# A nanobody against a cyanobacterial cyclic nucleotide-binding domain

The surface this nanobody covers is a largely hydrophobic patch, interrupted by a glutamate, where the target's N-terminal segment lies beside helices from near its C-terminus. The target is a cyclic nucleotide-binding domain-containing protein from Cyanobacteriota.

Target sequence: MLEPAETVKIFQKQPTIKKFSSGQTIFTDGEVGDCMYGILSGEVELYVDGKVVETIHAGDVFGMGALVVPEQTRASTAIAKTDSELAILDRRGFLFAVQETPMFALLVMRSYSERLRTLKRSI

Starting nanobody: QVQLQESGGGLVQAGGSLRLSCKASGIIFSTTAMTWYRQAPGKERELVALIASLGFIATVDSVKGRFTISRDNVQNTVYLEMNNLKPEDTAVYYCNAQDWLRIREYWGQGTQVTVSS

Modelled complex:
């Protein structure tokens, strides 16, 4: 199945793959976000209040929250755990990909659902 | 039952042309993204071209300008028109459907394309 990260790469109007070194910050909690990310290689950690709350692996996506909430702000700090290559998709590209392939929206929702299930079991 | 049936492969001289077809049944074809993949001997399967439900097309750079993907929603068929073929295009070509209704993908059995010098 076409992984969500690969869909992000495919729907880029201009191919934009950004490299992050291990320990490098991708975005910071509270800042305004205008894009989402697909992990083509590497791993990314999400931090809340200085603690790792999620580790996201190659093939998956993150950063969609800023694209769908009215305040458009990041709810976590994203840091590359390892050297990582990320595909970037802005809001227009995200909405276009959802229209062209509803499967992409379902896979993003599946990703969120699995992450939420993990949090519920940890309470 | 979902079925994808490829046809149109074969042996062709460099510079030649082939048209691959993939007829689909058992899916809601008009709302399903369709993709051609290829796998050369000893290599990983790679995406060649995708046509999305509303007509968005993505094509890998190595075949851009030479291969054209299209779809016929009446015949439930996706095509790959392959022109100016090169020996490096030699591979098994696979049709793929991402069926969002069942949240899974389906593959055809593949069709061999061989381009001789």
């Amino acid at each position: 199945m076409l992984e969500p990260a690969e869909t992000v790469k495919i729907f880029q109007k201009q191919p934009t793959i950004k490299k992050f070194s291990s320990g490098q910050t991708i975005f910071t909690d509270g800042e305004v976000g205008d894009c989402m990310y697909g992990i083509l290689s590497g791993e990314v950690e999400l931090y809340v209040d200085g603690k790792v709350v999620e580790t996201i692996h190659a093939g998956d996506v993150f950063g969609m929250g800023a694209l769908v909430v009215p305040e458009q702000t990041r709810a976590s700090t994203a840091i590359a755990k390892t050297d990582s290559e990320l595909a970037i998709l802005d809001r227009r590209g995200f909405l276009f990909a959802v229209q062209e392939t509803p499967m992409f929206a379902l896979l993003v929702m599946r990703s969120y659902s699995e992450r939420l299930r993990t949090l519920k079991r940890s309470i | 039952q979902v079925q994808l049936q490829e046809s149109g492969g074969g042996l062709v001289q460099a510079g030649g042309s082939l048209r691959l077809s993939c007829k689909a049944s058992g899916i809601i074809f008009s709302t399903t993204a369709m993709t051609w993949y290829r796998q050369a001997p000893g290599k990983e399967r790679e995406l060649v071209a995708l046509i999305a439900s509303l007509g968005f097309i993505a094509t890998v750079d190595s075949v851009k300008g030479r291969f054209t993907i299209s779809r016929d929603n009446v015949q439930n068929t996706v095509y790959l028109e392959m022109n100016n073929l090169k020996p490096e295009d030699t591979a098994v070509y696979y049709c793929n459907a991402q069926d969002w209704l069942r949240i899974r993908e389906y593959w055809g059995q593949g069709t061999q394309v061989t381009v001789s010098s």

Numbering runs sequentially along each chain, not by an antibody scheme. At the start, the binder's CDR2 gathers around target E100 with backbone hydrogen bonds and sets its F56 against target I10, F11 and F96. CDR3 reaches target M1, L2, P102, M103 and L106.

No experiment stands behind these structures or binding outcomes; all are predictions. Each variant is built on the working design, the best so far, and replaces it only by improving on it.

## W100→A

The binder with W100→A should bind more avidly than the starting design. This CDR3 tryptophan lies against target P102 and M103, whereas alanine keeps only M103. Lost contact does not explain a gain, though the indole may be an awkward fit. The alanine is carried forward.

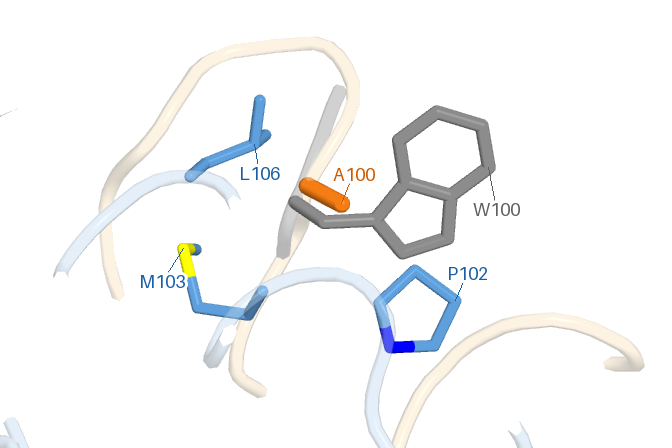
W100→A beside target P102, M103 and L106, with the old side chain gray, the new one orange and the target residues blue. In every panel, a dashed line is a polar contact in that particular model; the text goes by what most predictions agree on, which may be fewer bonds.

## D99→G

The predicted effect of D99→G on affinity is severely detrimental. The aspartate only grazes target M103, yet without it the binder cannot be placed reliably. It may support the shape of CDR3, which a flexible glycine would loosen.

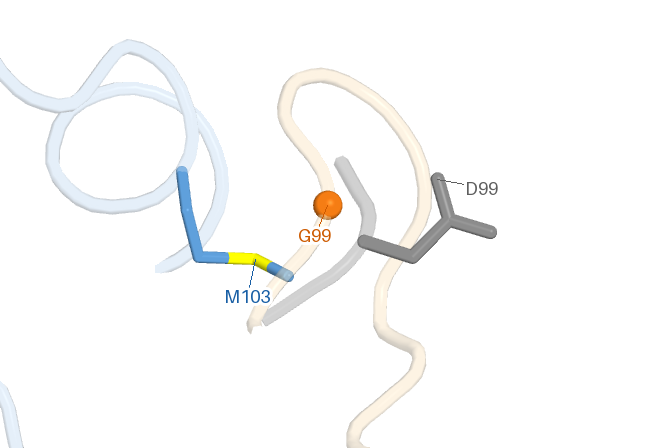
D99→G near target M103, with the variant laid onto the earlier design's pose.

## S53→I

For S53→I, in CDR2, the computed result is a gain in binding. The main-chain hydrogen bond with target E100 survives, while the serine's additional bond to that backbone gives way to packing against target E100 and P102. Nonpolar contact seems worth more than a hydroxyl beside the proline ring, and I53 joins the working design.

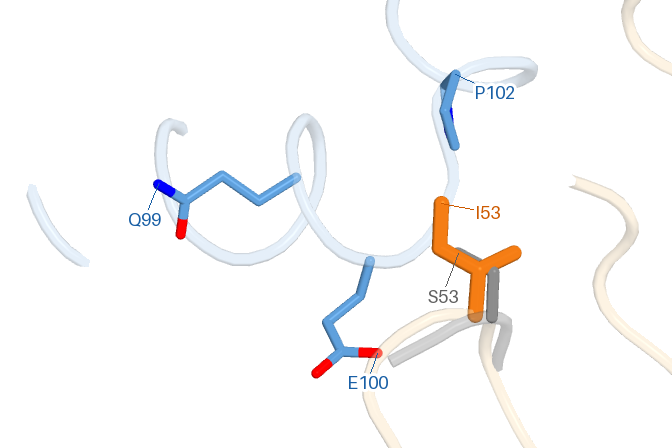
S53→I with target Q99, E100 and P102.

## F56→H/A100→V

With F56→H/A100→V, the binder should hold the target far less tightly than the working design does. In CDR2, histidine retains target F11, F96 and E100 but loses I10. In CDR3, valine adds target P102, and binder Q98 reaches target M103. A polar ring in a hydrophobic site or renewed bulk at position 100 could be responsible.

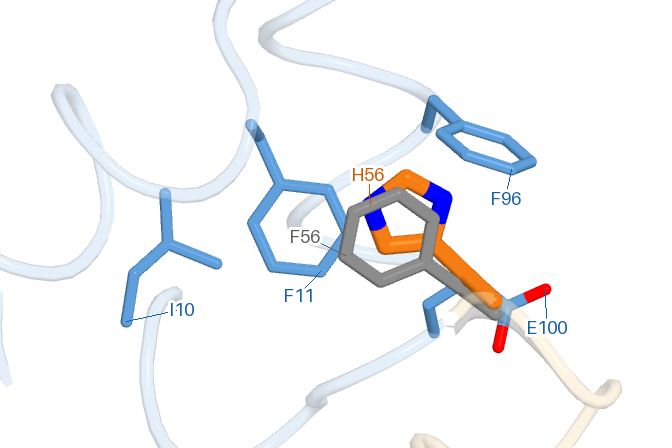
F56→H among target I10, F11, F96 and E100.

## Q98→I/A100→K

Q98→I/A100→K is expected to be very damaging to affinity. Isoleucine settles against target L2 and M103, which glutamine only brushes, lysine extends from target M103 to L106, and binder I103 also meets target M103. These added contacts do not account for the loss, although a charge among nonpolar side chains may be costly to desolvate.

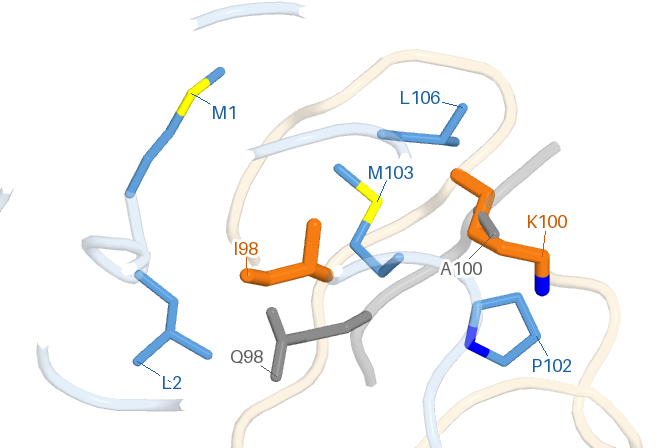
Q98→I/A100→K with target M1, L2, P102, M103 and L106.

## A58→F/E105→D

Modelled binding for A58→F/E105→D shows a gain over the working design. The CDR2 phenylalanine rests on target I10, which alanine scarcely reaches. In CDR3, aspartate keeps the glutamate's packing and hydrogen bond to the backbone of target M1. The ring is the likelier contributor, but neither substitution is tested alone, and both are kept.

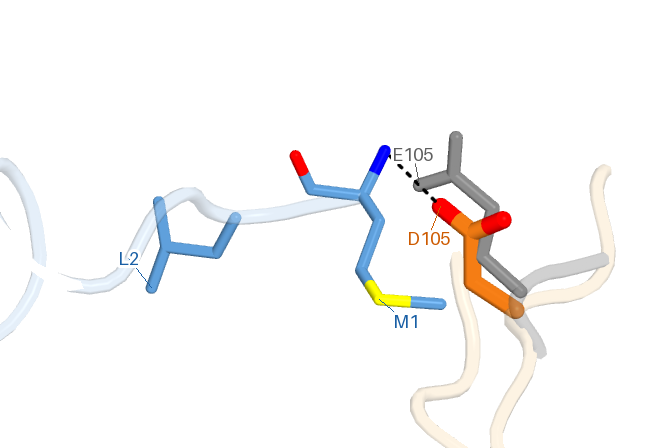
E105→D beside target M1 and L2.

## D105→Y

The D105→Y variant should bind about as avidly as the working design. Tyrosine moves the hydrogen bond from the backbone of target M1 to that of L2 and spreads over M1, L2 and M103, while binder A100 picks up target P102. The broader contact brings no evident benefit, so D105 stays.

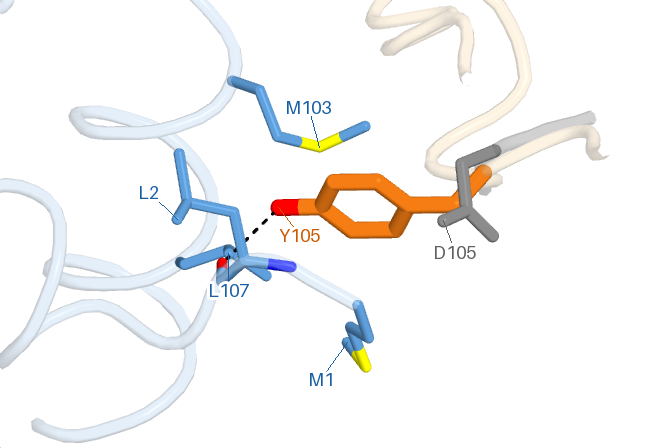
D105→Y with target M1, L2, M103 and L107.

## A52→K/I53→N

The computed effect of A52→K/I53→N on affinity is strongly unfavorable. In the working design both CDR2 residues lie against target E100, and the isoleucine also covers target P102. The variant has no dependable binding position, so I can only suspect that lysine crowds the loop while asparagine gives up nonpolar contact.

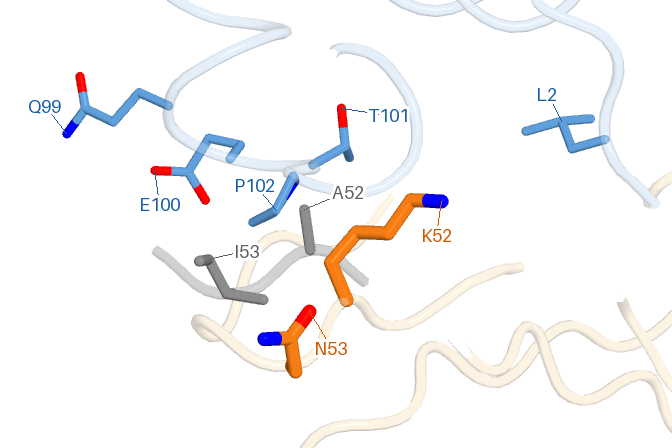
A52→K/I53→N near target Q99, E100, T101 and P102.

## F56→V/F58→I

For F56→V/F58→I, the prediction is a large loss of binding. Valine loses target I10, F11 and F96, and the backbone hydrogen bonds from binder positions 55 and 56 to target E100 disappear. I58 touches target I10 and F11, and binder L47, I103 and D105 gain contacts, without compensating. The F56 ring may both fill its site and steady CDR2.

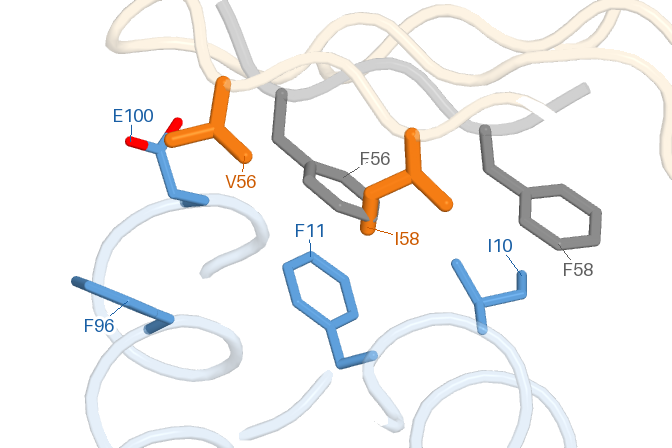
F56→V/F58→I with target I10, F11, F96 and E100.

## A52→D

A binder carrying A52→D should bind much more weakly than the working design. Alanine sits directly against target E100, and with aspartate no convincing complex emerges. A larger side chain bringing its own carboxylate would plausibly both crowd and repel that glutamate.

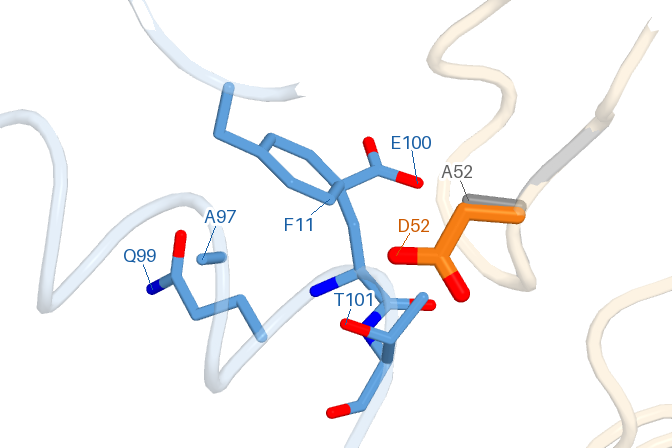
A52→D laid onto the earlier design's pose, near target F11, A97, Q99, E100 and T101.

## G55→R/D105→R

The expected effect of G55→R/D105→R on affinity is detrimental. R55 preserves the CDR2 backbone bond to target E100, but R105 gives up both the packing and the hydrogen bond at target M1 and merely skims target E6. Binder L47, A100 and I103 gain contacts, so releasing the target's N-terminus is the more visible suspect, though either arginine could contribute.

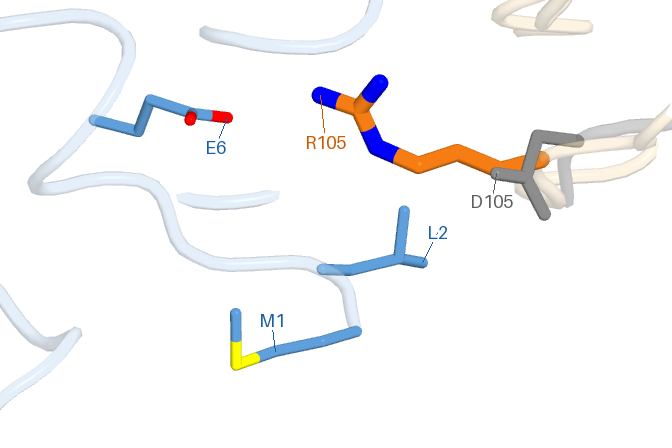
D105→R with target M1, L2 and E6.

## A52→G/Q98→E

Predicted binding for A52→G/Q98→E comes out ahead of the working design. Glycine nearly withdraws from target E100, while glutamate turns glancing contacts into a hydrogen bond to the backbone of target L2 and packing against M103. Binder A33 in CDR1 and L50 in CDR2 now meet target T101, and framework L47 meets target I10. Removing the methyl may let the binder seat closer, but the credit cannot be divided. Both substitutions are carried forward.

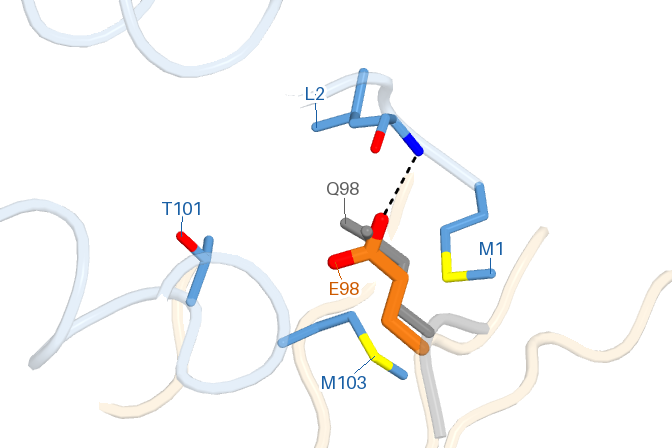
Q98→E beside target M1, L2, T101 and M103.

## E98→Y

With E98→Y, the nanobody should bind less avidly than the working design. Tyrosine still bonds to the backbone of target L2 and covers M1, L2 and M103, and binder A100 and I103 also reach target M103. The contacts leave the loss unexplained; perhaps a carboxylate better suits the nearby amino terminus.

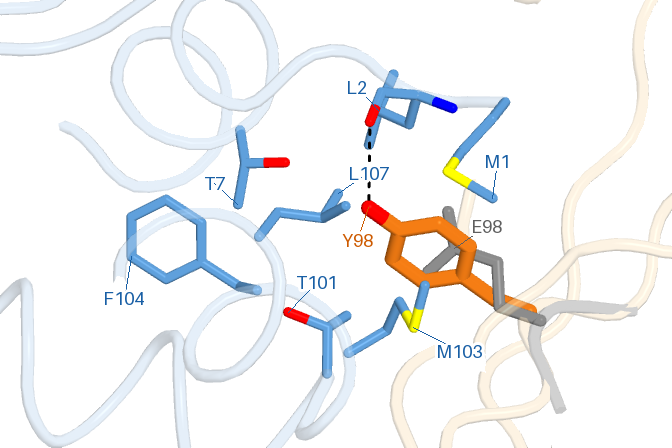
E98→Y among target M1, L2, T7, T101, M103, F104 and L107.

## F56→K

F56→K has a harmful effect on computed affinity. Lysine keeps target F11 and the backbone bond to E100 but loses I10 and F96. Elsewhere, binder E98 gains target M1 and binder A100 leaves target P102. A slender, charged chain seems a poor replacement for a ring in this hydrophobic cluster.

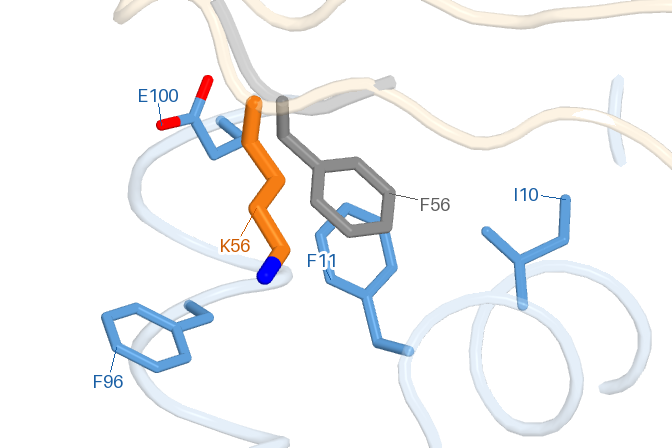
F56→K with target I10, F11, F96 and E100.

## E98→K/D99→Y

For E98→K/D99→Y, the modelled result is a loss of binding. Lysine lies along target L2 and M103, trading the L2 backbone bond for a salt bridge with target E6, which binder Y37 also engages. Y99 remains as marginal to target M103 as the aspartate, and binder A100 loses target P102. Either the trade is poor or CDR3 misses D99, and possibly both.

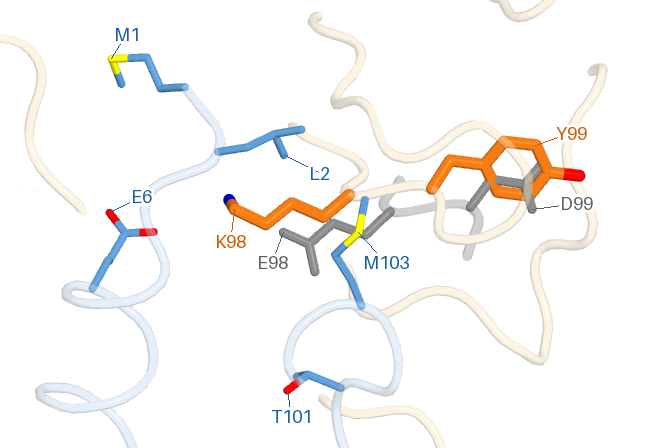
E98→K/D99→Y with target M1, L2, E6, T101 and M103.

## G55→E

The binder with G55→E should hold the target about as well as the working design. The hydrogen bond to target E100 comes from the backbone and persists, which probably explains why even an acidic side chain is tolerated. Glycine is retained.

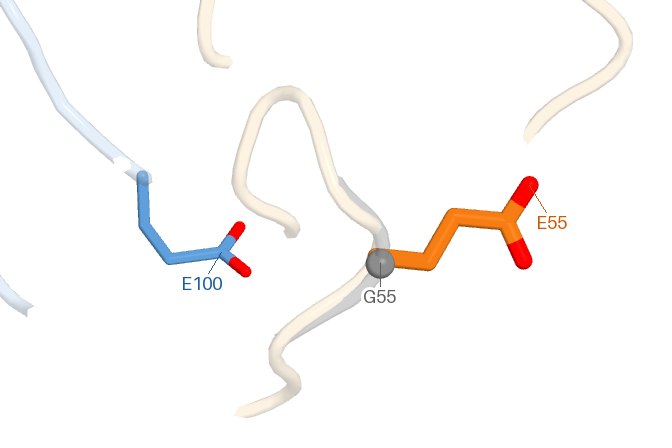
G55→E beside target E100.

## G52→R/I53→N

The predicted effect of G52→R/I53→N on affinity is heavily detrimental. Arginine contacts target E100 without forming a salt bridge, and asparagine keeps the main-chain pairing but loses the packing against target E100 and P102. The binder shifts, its A33 and L50 leaving target T101 and its L47 leaving target I10. This fits a shortage of room at position 52, though losing the isoleucine may matter too.

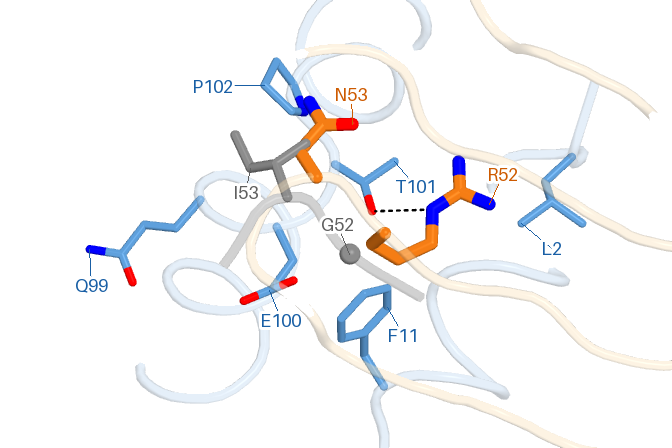
G52→R/I53→N near target Q99, E100, T101 and P102.

## F58→Y

Computed binding for F58→Y is roughly at parity with the working design. Either ring rests on target I10, and the hydroxyl finds no evident partner, so phenylalanine stays.

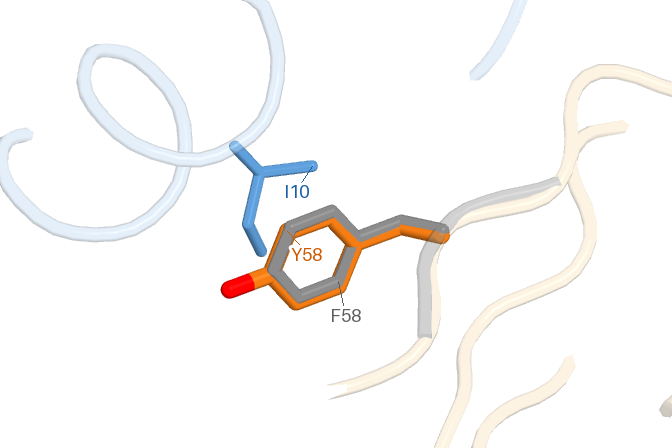
F58→Y beside target I10.

## The final design and what the target wants

The best design overall carries A52→G/S53→I/A58→F/Q98→E/W100→A/E105→D. It is predicted to bind far better than the starting nanobody, with a confidently modelled interface.

Final sequence: QVQLQESGGGLVQAGGSLRLSCKASGIIFSTTAMTWYRQAPGKERELVALIGILGFIFTVDSVKGRFTISRDNVQNTVYLEMNNLKPEDTAVYYCNAEDALRIRDYWGQGTQVTVSS

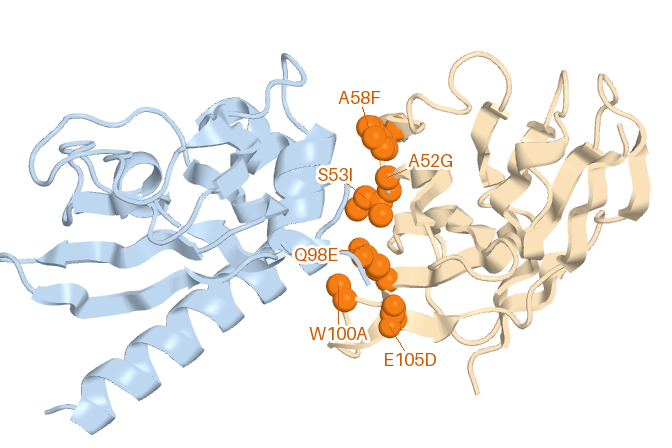
The whole final complex, with the target pale blue, the binder pale orange and side chains that differ from the start as orange spheres.

The predictions favor a CDR2 that holds target E100 through the backbone of binder residues 53 to 56, with hydrophobic side chains on either side. Isoleucine at 53 covers target P102, phenylalanine at 56 fits against target I10, F11 and F96, and either phenylalanine or tyrosine at 58 serves for target I10. Binder position 52 does best small, while 55 tolerates glutamate.

In CDR3, they favor alanine at binder position 100, the original aspartate at 99, and hydrogen bonds to the target's N-terminal backbone from glutamate at 98 and aspartate or tyrosine at 105. They argue against large or charged residues at 52, glycine at 99 and each replacement tried for F56. Every variant introducing lysine or arginine is also predicted to bind worse, although most carry a second substitution. Extra contact alone is a poor guide here, since several CDR3 variants touch more of the target with no predicted gain.